Client: I have a 64-residue minibinder against the Glcg protein. How does the starting design sit on it?

Target: MENTIKTRALTHKGTMKMLEAAIAEAEKIGQPQCIVIVDASGELLAEVRMSGAKFLSRKSARSKALTASSIGAPTTNIPEAVRPFIASATGGDVTGLPGGLPIISESTLLGGIGVGSGSGNQDIAVAKAALAAIGAETDFA

Starting binder: SVIDANGAVVVDGGGARFILSKDSSELEIEYKGRSRTWAVQPEIREKVRAFALAVAKLAKKLAQ

A model of the two together, with the target as the first chain:
Amino acid sequence: MENTIKTRALTHKGTMKMLEAAIAEAEKIGQPQCIVIVDASGELLAEVRMSGAKFLSRKSARSKALTASSIGAPTTNIPEAVRPFIASATGGDVTGLPGGLPIISESTLLGGIGVGSGSGNQDIAVAKAALAAIGAETDFA
Amino acid sequence: SVIDANGAVVVDGGGARFILSKDSSELEIEYKGRSRTWAVQPEIREKVRAFALAVAKLAKKLAQ
Repeated sequence: MENTIKTRALTHKGTMKMLEAAIAEAEKIGQPQCIVIVDASGELLAEVRMSGAKFLSRKSARSKALTASSIGAPTTNIPEAVRPFIASATGGDVTGLPGGLPIISESTLLGGIGVGSGSGNQDIAVAKAALAAIGAETDFA
Repeated sequence: SVIDANGAVVVDGGGARFILSKDSSELEIEYKGRSRTWAVQPEIREKVRAFALAVAKLAKKLAQ
């Protein structure tokens, strides 16, 4: 194995495009959101708290983004039975609440997006709009 | 047994694996070939381990 590998990372332009699409969808459905985007290592790339979004929605959105980036899957793939245990063990960094989706493009995990807090379906719809804006995967098994 | 050969508590479910180290200082979360490890704060380790054992036993029983 060589000492280095080539990989792909989300640029700030891609991140901003995602945020703009997420905001537009949240406005369309009439639900102000907090939207957080992290890279593949879980480090913050960008976040926005829309006017009218609740303060606690930011913490929830951040945990959702970090979880989705960490497991490379929707936050809801975490089984319900383990959610209180892993929330305790990780100090609230890992959540099974809906609205966290991985950012996957051309088979590469670029990070995670987390949206909070509308209904679970609203959060997912906002996150999917952001993914679609950059041509990332929107359907997860 | 829910405790592996290294003394770690292993919880399986939904394609995910959660591995609490023998001394309960670390939680590893594995999903579809990806893994990340979290430090567990010392003051909660005993309670987290008891919680993990209970959840692991329930998950194993429900999988039967």

Consultant: Every structure and binding outcome here is a computational prediction, with no experimental measurement behind it. The binder presents strands and a helix. From the strands, Phe18 and Leu27 cover the target's helical patch of Val82, Phe85 and Ile86, while Ile29, Tyr31, Arg34, Arg36 and Trp38 reach neighbouring surface, including target Ser70, Ile71 and Val94. The binder's helix lays Val48, Phe51, Ala52 and Val55 along the target from Val82 to Ala89.

Client: What does Tyr31 to Gln do?

Consultant: Binder Tyr31, on the third strand, rests against target Ile71, Ala73 and Asn77, hydrogen bonding to the last. By the model, this variant is less likely to bind than the start. It has no reliable placement, perhaps because glutamine can hydrogen bond but lacks the ring's broad surface.

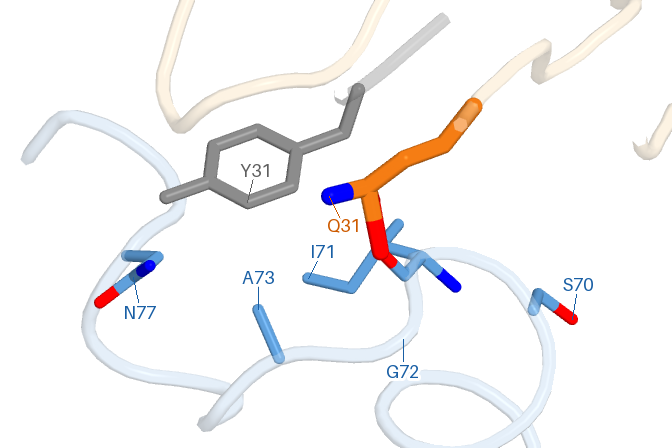
Tyr31 to Gln, with the old side chain gray, the new one orange, and target residues including Ile71, Ala73 and Asn77 blue. Only one of the repeated predictions is pictured each time, with dashes for its possible hydrogen bonds; the text counts only contacts that most of the models share.

Client: And Arg34 to Lys?

Consultant: On the binder's fourth strand, Arg34 touches target Gly72 and Leu109. Lysine makes predicted binding less likely, so the start remains the running best. The pose becomes uncertain, suggesting that positive charge alone is insufficient here.

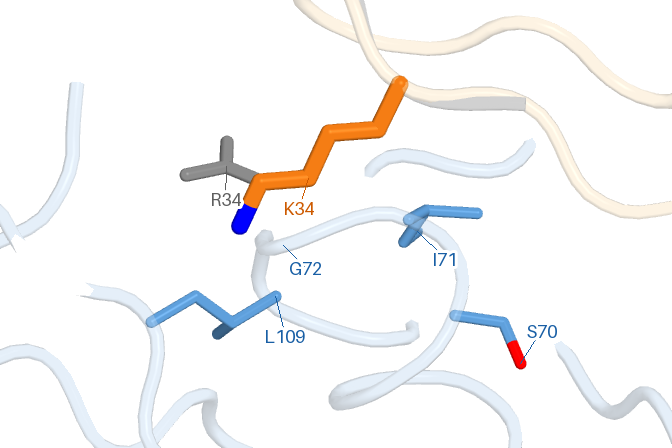
Arg34 to Lys, overlaid on the earlier pose beside target Gly72 and Leu109.

Client: What about Phe51 to Met?

Consultant: Phe51, in the binder's helix, lies against target Pro84 and Phe85. The model finds this variant far more likely to bind, and it becomes the running best. Methionine keeps both contacts and adds target Ser88, which binder Val48 now also reaches. A flexible chain probably fits this helical surface more closely than a rigid ring.

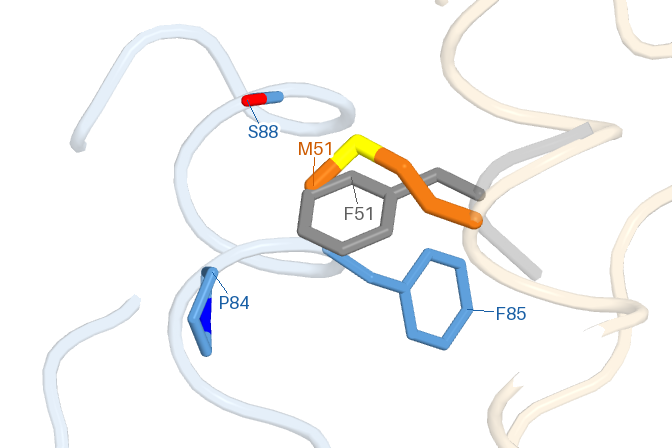
Phe51 to Met beside target Pro84, Phe85 and Ser88.

Client: With Met51 carried forward, how does Tyr31 to Asp fare?

Consultant: The tyrosine touches target Ile71 and Ala73 and hydrogen bonds to Asn77. With aspartate, the design is far less likely to bind, by the model. No dependable pose emerges; a short, charged group is probably costly to bury against those nonpolar residues.

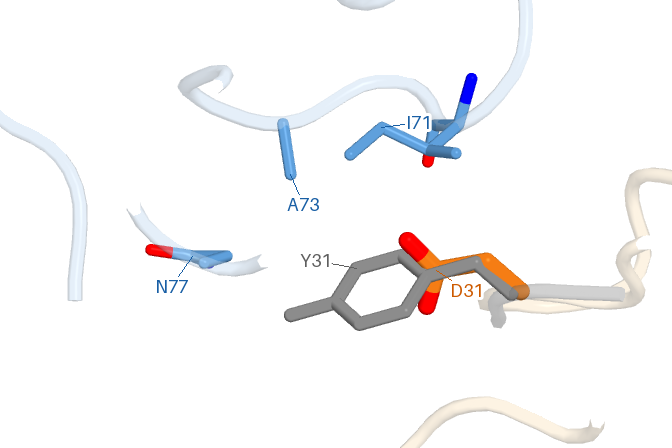
Tyr31 to Asp, overlaid on the earlier pose near target Ile71, Ala73 and Asn77.

Client: Val48 to Ala?

Consultant: From the binder's helix, Val48 meets target Phe85, Ser88 and Ala89. Predicted binding becomes much less likely. Alanine only grazes Phe85 and Ala89, so losing two methyl groups presumably leaves a gap between the helices.

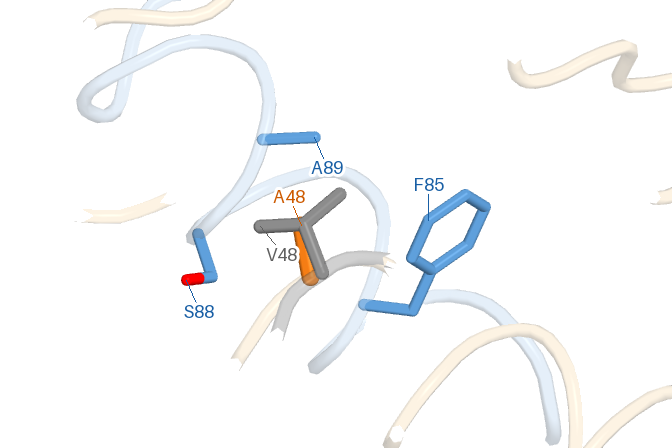
Val48 to Ala facing target Phe85, Ser88 and Ala89.

Client: What happens with Arg34 to Asp?

Consultant: In the running best, Arg34 leans on target Leu109. The model rates the variant far less likely to bind. Aspartate makes no lasting target contact, which could reflect its shorter reach, its reversed charge or both.

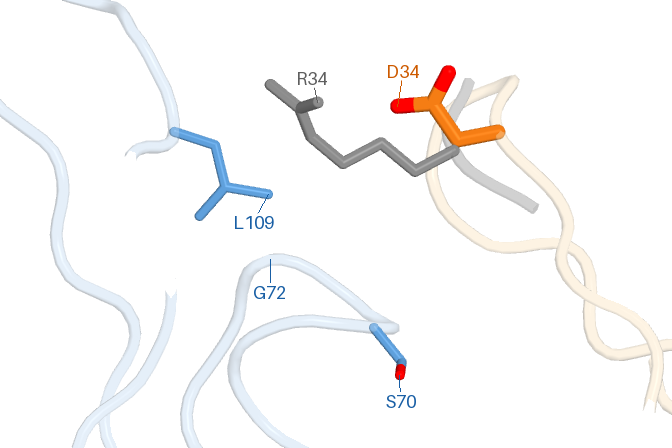
Arg34 to Asp with target Ser70, Gly72 and Leu109.

Client: And Arg36 to Tyr, on the same strand?

Consultant: Binder Arg36 touches target Ser41 and Ser70, hydrogen bonding to Ser70 and the Ala40 backbone. This mutation leaves the design much less likely to bind in the model. Its placement is unresolved; tyrosine probably cannot replace arginine's several hydrogen bond donors at this polar site.

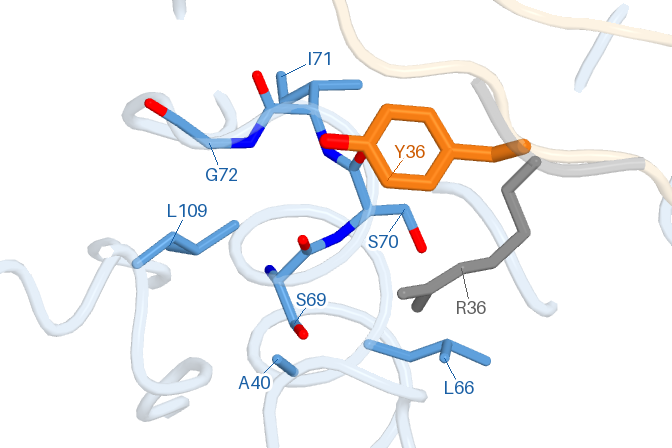
Arg36 to Tyr, overlaid on the earlier pose near target Ala40 and Ser70.

Client: How about Arg34 to Trp?

Consultant: The arginine's partner is again target Leu109. Binding is predicted to be far less likely, and no clear pose is found. Taken with lysine and aspartate, this suggests the site suits arginine's particular combination of length and a flat, charged tip.

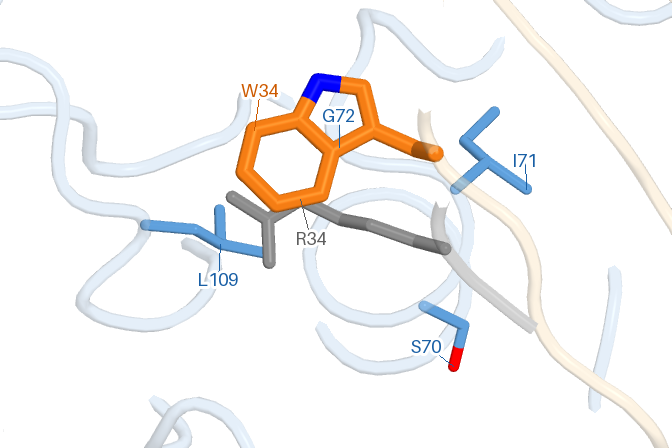
Arg34 to Trp near target Gly72 and Leu109.

Client: What does Ile44 to Arg change?

Consultant: Ile44, in the binder's helix, only brushes target Ser88. The variant is more likely to bind, by the model, and becomes the running best. Arginine hydrogen bonds to the Ser88 backbone, plausibly turning a marginal contact into a useful polar one.

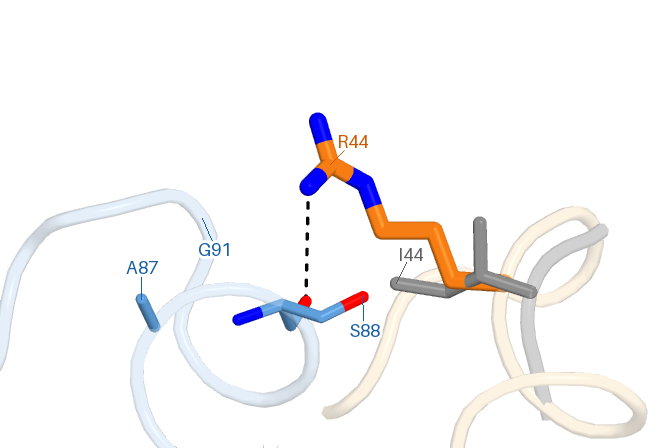
Ile44 to Arg beside target Ala87, Ser88 and Gly91.

Client: Keeping Arg44 and Met51, what about Tyr31 to Val?

Consultant: Tyr31 still contacts target Ile71 and Ala73 and bonds to Asn77. The model makes valine less likely to bind. Only the Ile71 contact survives, presumably because valine is short and has no hydroxyl.

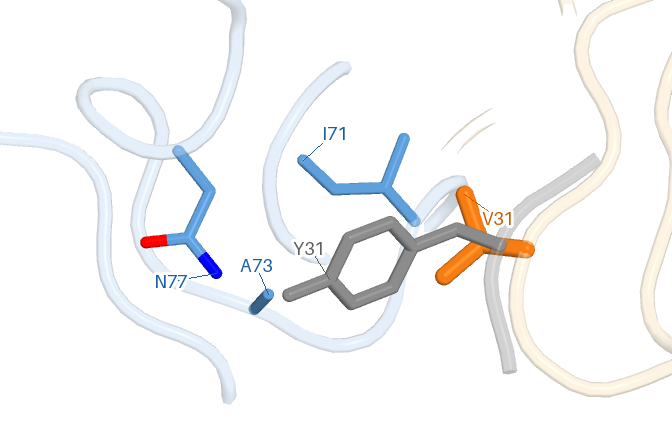
Tyr31 to Val with target Ile71, Ala73 and Asn77.

Client: Ile29 to Tyr?

Consultant: Ile29, on the binder's third strand, sits against target Val94. This variant is far less likely to bind, according to the model. The new tyrosine meets target Ile71 instead. Binder Tyr31 loses Ile71 and Ala73 while settling against Asn77, and binder Leu27 loses target Ala89. The larger ring seems to disturb its neighbours' packing.

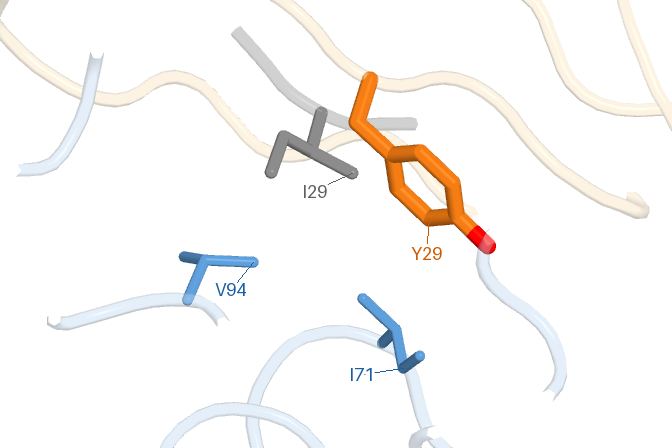
Ile29 to Tyr near target Ile71 and Val94.

Client: What follows from Leu27 to Gly?

Consultant: On that same strand, Leu27 nestles against target Phe85, Ile86 and Ala89. Glycine makes modelled binding much less likely. There is no trustworthy pose; removing the side chain probably empties a hydrophobic contact and may loosen the strand.

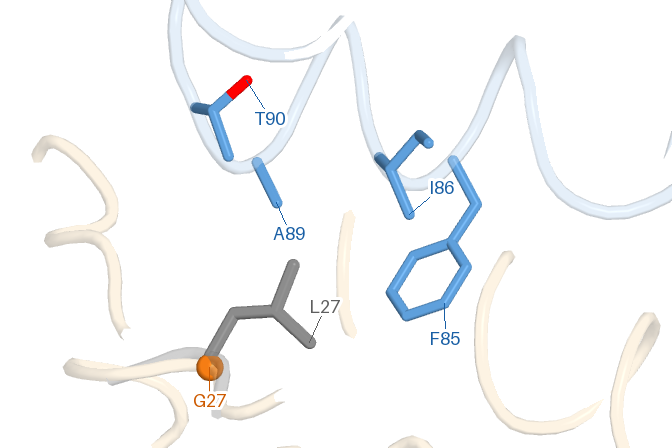
Leu27 to Gly, overlaid on the earlier pose by target Phe85, Ile86 and Ala89.

Client: And Val11 to Trp?

Consultant: Val11, on the binder's first strand, lightly touches target Val82 and Phe85. The model judges the variant far less likely to bind. Without a reliable pose, contacts cannot explain this, though tryptophan may simply be too large.

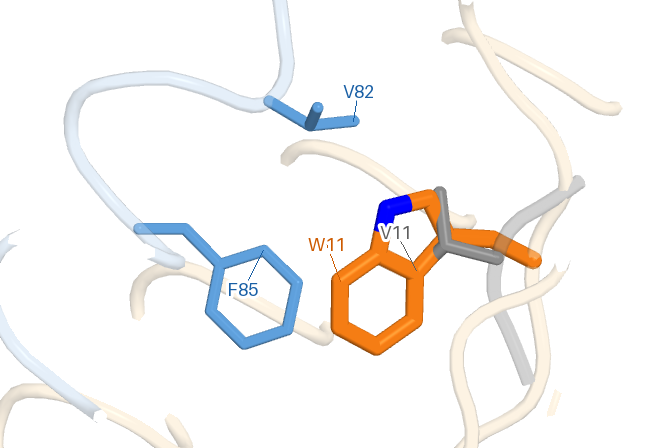
Val11 to Trp, overlaid on the earlier pose by target Val82 and Phe85.

Client: How does Tyr31 to Ile compare?

Consultant: It replaces the ring that meets target Ile71 and Ala73 and bonds to Asn77. Against the running best, it is far less likely to bind, by the model. Isoleucine touches Ile71 and Asn77 but loses Ala73 and the hydrogen bond. Binder Ile29 gains target Ile86, while binder Arg36 loses its bond to the target's Ala40 backbone. Nonpolar contact alone apparently cannot stand in for tyrosine.

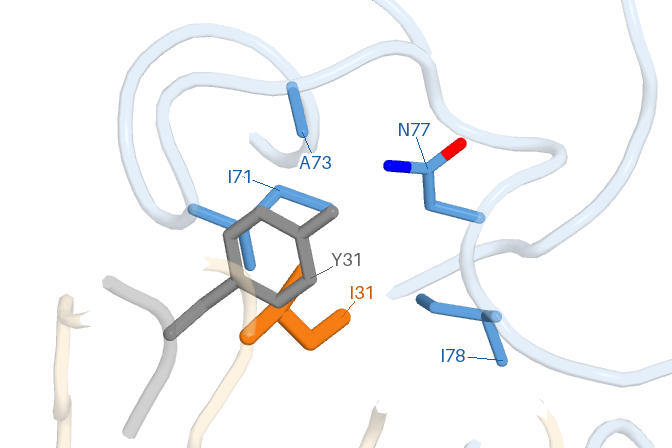
Tyr31 to Ile among target Ile71, Ala73 and Asn77.

Client: Trp38 to Gln?

Consultant: Trp38, on the binder's fourth strand, spans target Leu66, Thr90, Asp93 and Val94. Binding becomes much less likely in the prediction. The binder finds no definite position, probably because glutamine cannot cover the surface that tryptophan's double ring does.

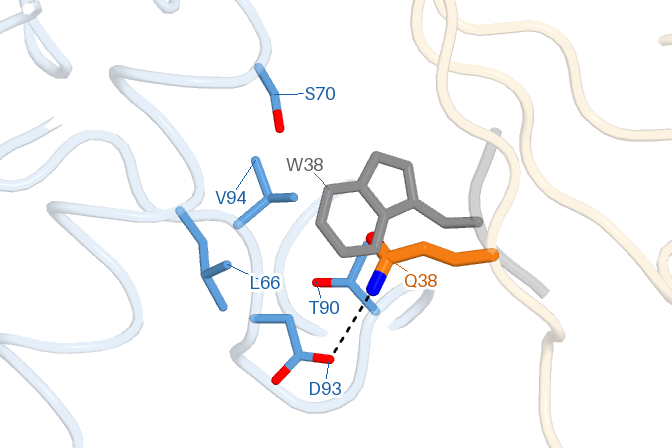
Trp38 to Gln with target Leu66, Thr90, Asp93 and Val94.

Client: What about Gly13 to Met?

Consultant: Gly13, on the binder's first strand, scarcely reaches target Pro79. By the model, this variant is far more likely to bind, making it the running best. Methionine lies against target Pro79 and Ala81, likely covering nonpolar surface that glycine leaves open.

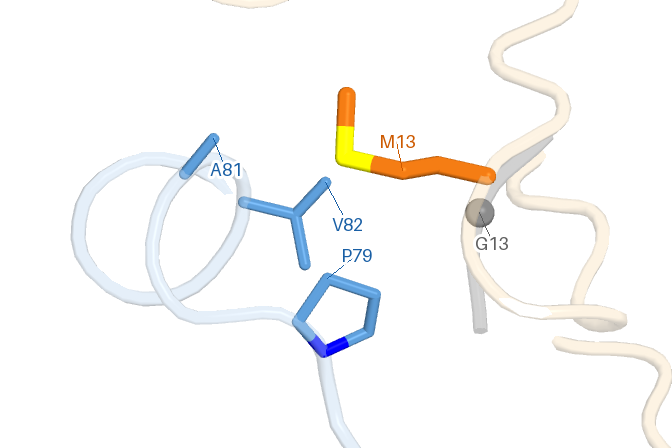
Gly13 to Met beside target Pro79, Ala81 and Val82.

Client: With Met13 also kept, what does Leu27 to Ala do?

Consultant: Leu27 still contacts target Phe85, Ile86 and Ala89. The alanine variant comes out of the model far less likely to bind. As with glycine, its pose is uncertain, suggesting that this patch needs more hydrophobic bulk than a methyl group.

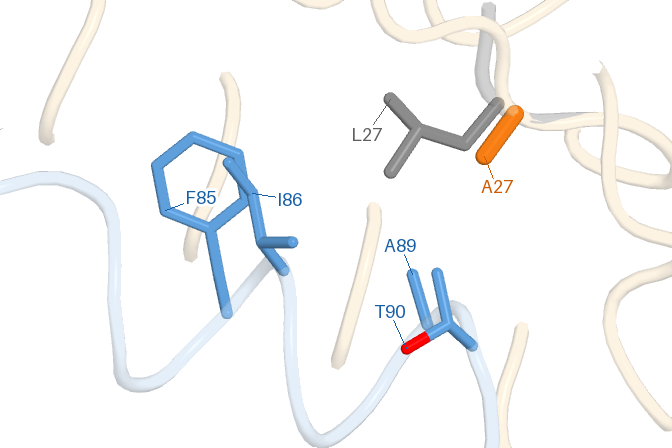
Leu27 to Ala facing target Phe85, Ile86 and Ala89.

Client: And Glu28 to Thr?

Consultant: Glu28, on the binder's third strand, has no persistent contact with the target. The variant is about as likely to bind, by the model, so the running best keeps glutamate. Threonine makes no stable contact either, probably because this position points away from the interface.

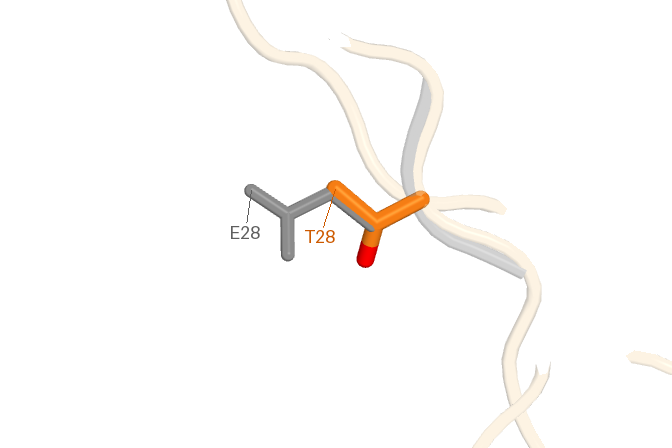
Glu28 to Thr, with no target residue close enough to be drawn.

Client: Which design is best overall?

Consultant: The one combining Gly13 to Met, Ile44 to Arg and Phe51 to Met. The model rates it far more likely to bind than the start and is confident of its interface.

Final binder: SVIDANGAVVVDMGGARFILSKDSSELEIEYKGRSRTWAVQPERREKVRAMALAVAKLAKKLAQ

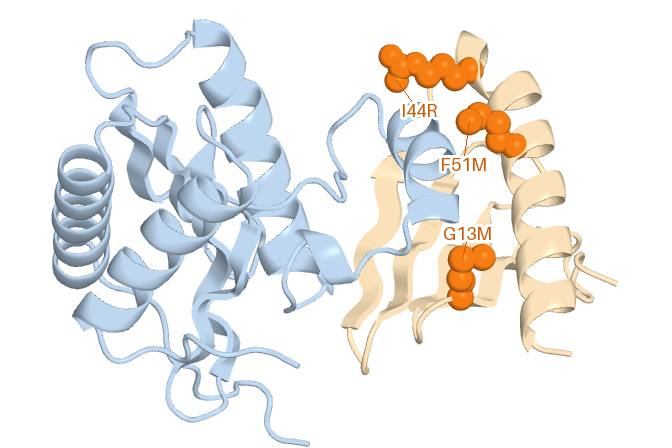
The final complex, with the target pale blue, the binder pale orange, and the changed side chains Met13, Arg44 and Met51 as orange spheres.

Client: So what does this target want from a binder?

Consultant: The predictions favor close hydrophobic coverage of the target from Pro79 to Ala89. That means flexible methionines at binder positions 13 and 51, with Leu27 and Val48 against target Phe85 and Ala89. Binder Phe18, Ala52 and Val55 also line this stretch, although no variant tests them. Around target Val94, the predictions favor binder Ile29 and the broad ring of Trp38.

They also favor specific polar side chains on the binder: Tyr31 to cover target Ile71 and Ala73 while bonding to Asn77, Arg36 to bond with target Ser70 and nearby backbone, and Arg34 beside target Leu109. Arginine is preferred to isoleucine at binder position 44, though its bond to target Ser88 is not among the final design's main contacts.

By the model, the things to avoid in the binder are shrinking Leu27, Val48 or Trp38, putting large rings at positions 11 or 29, and swapping Tyr31, Arg34 or Arg36 for residues that offer only part of their chemistry.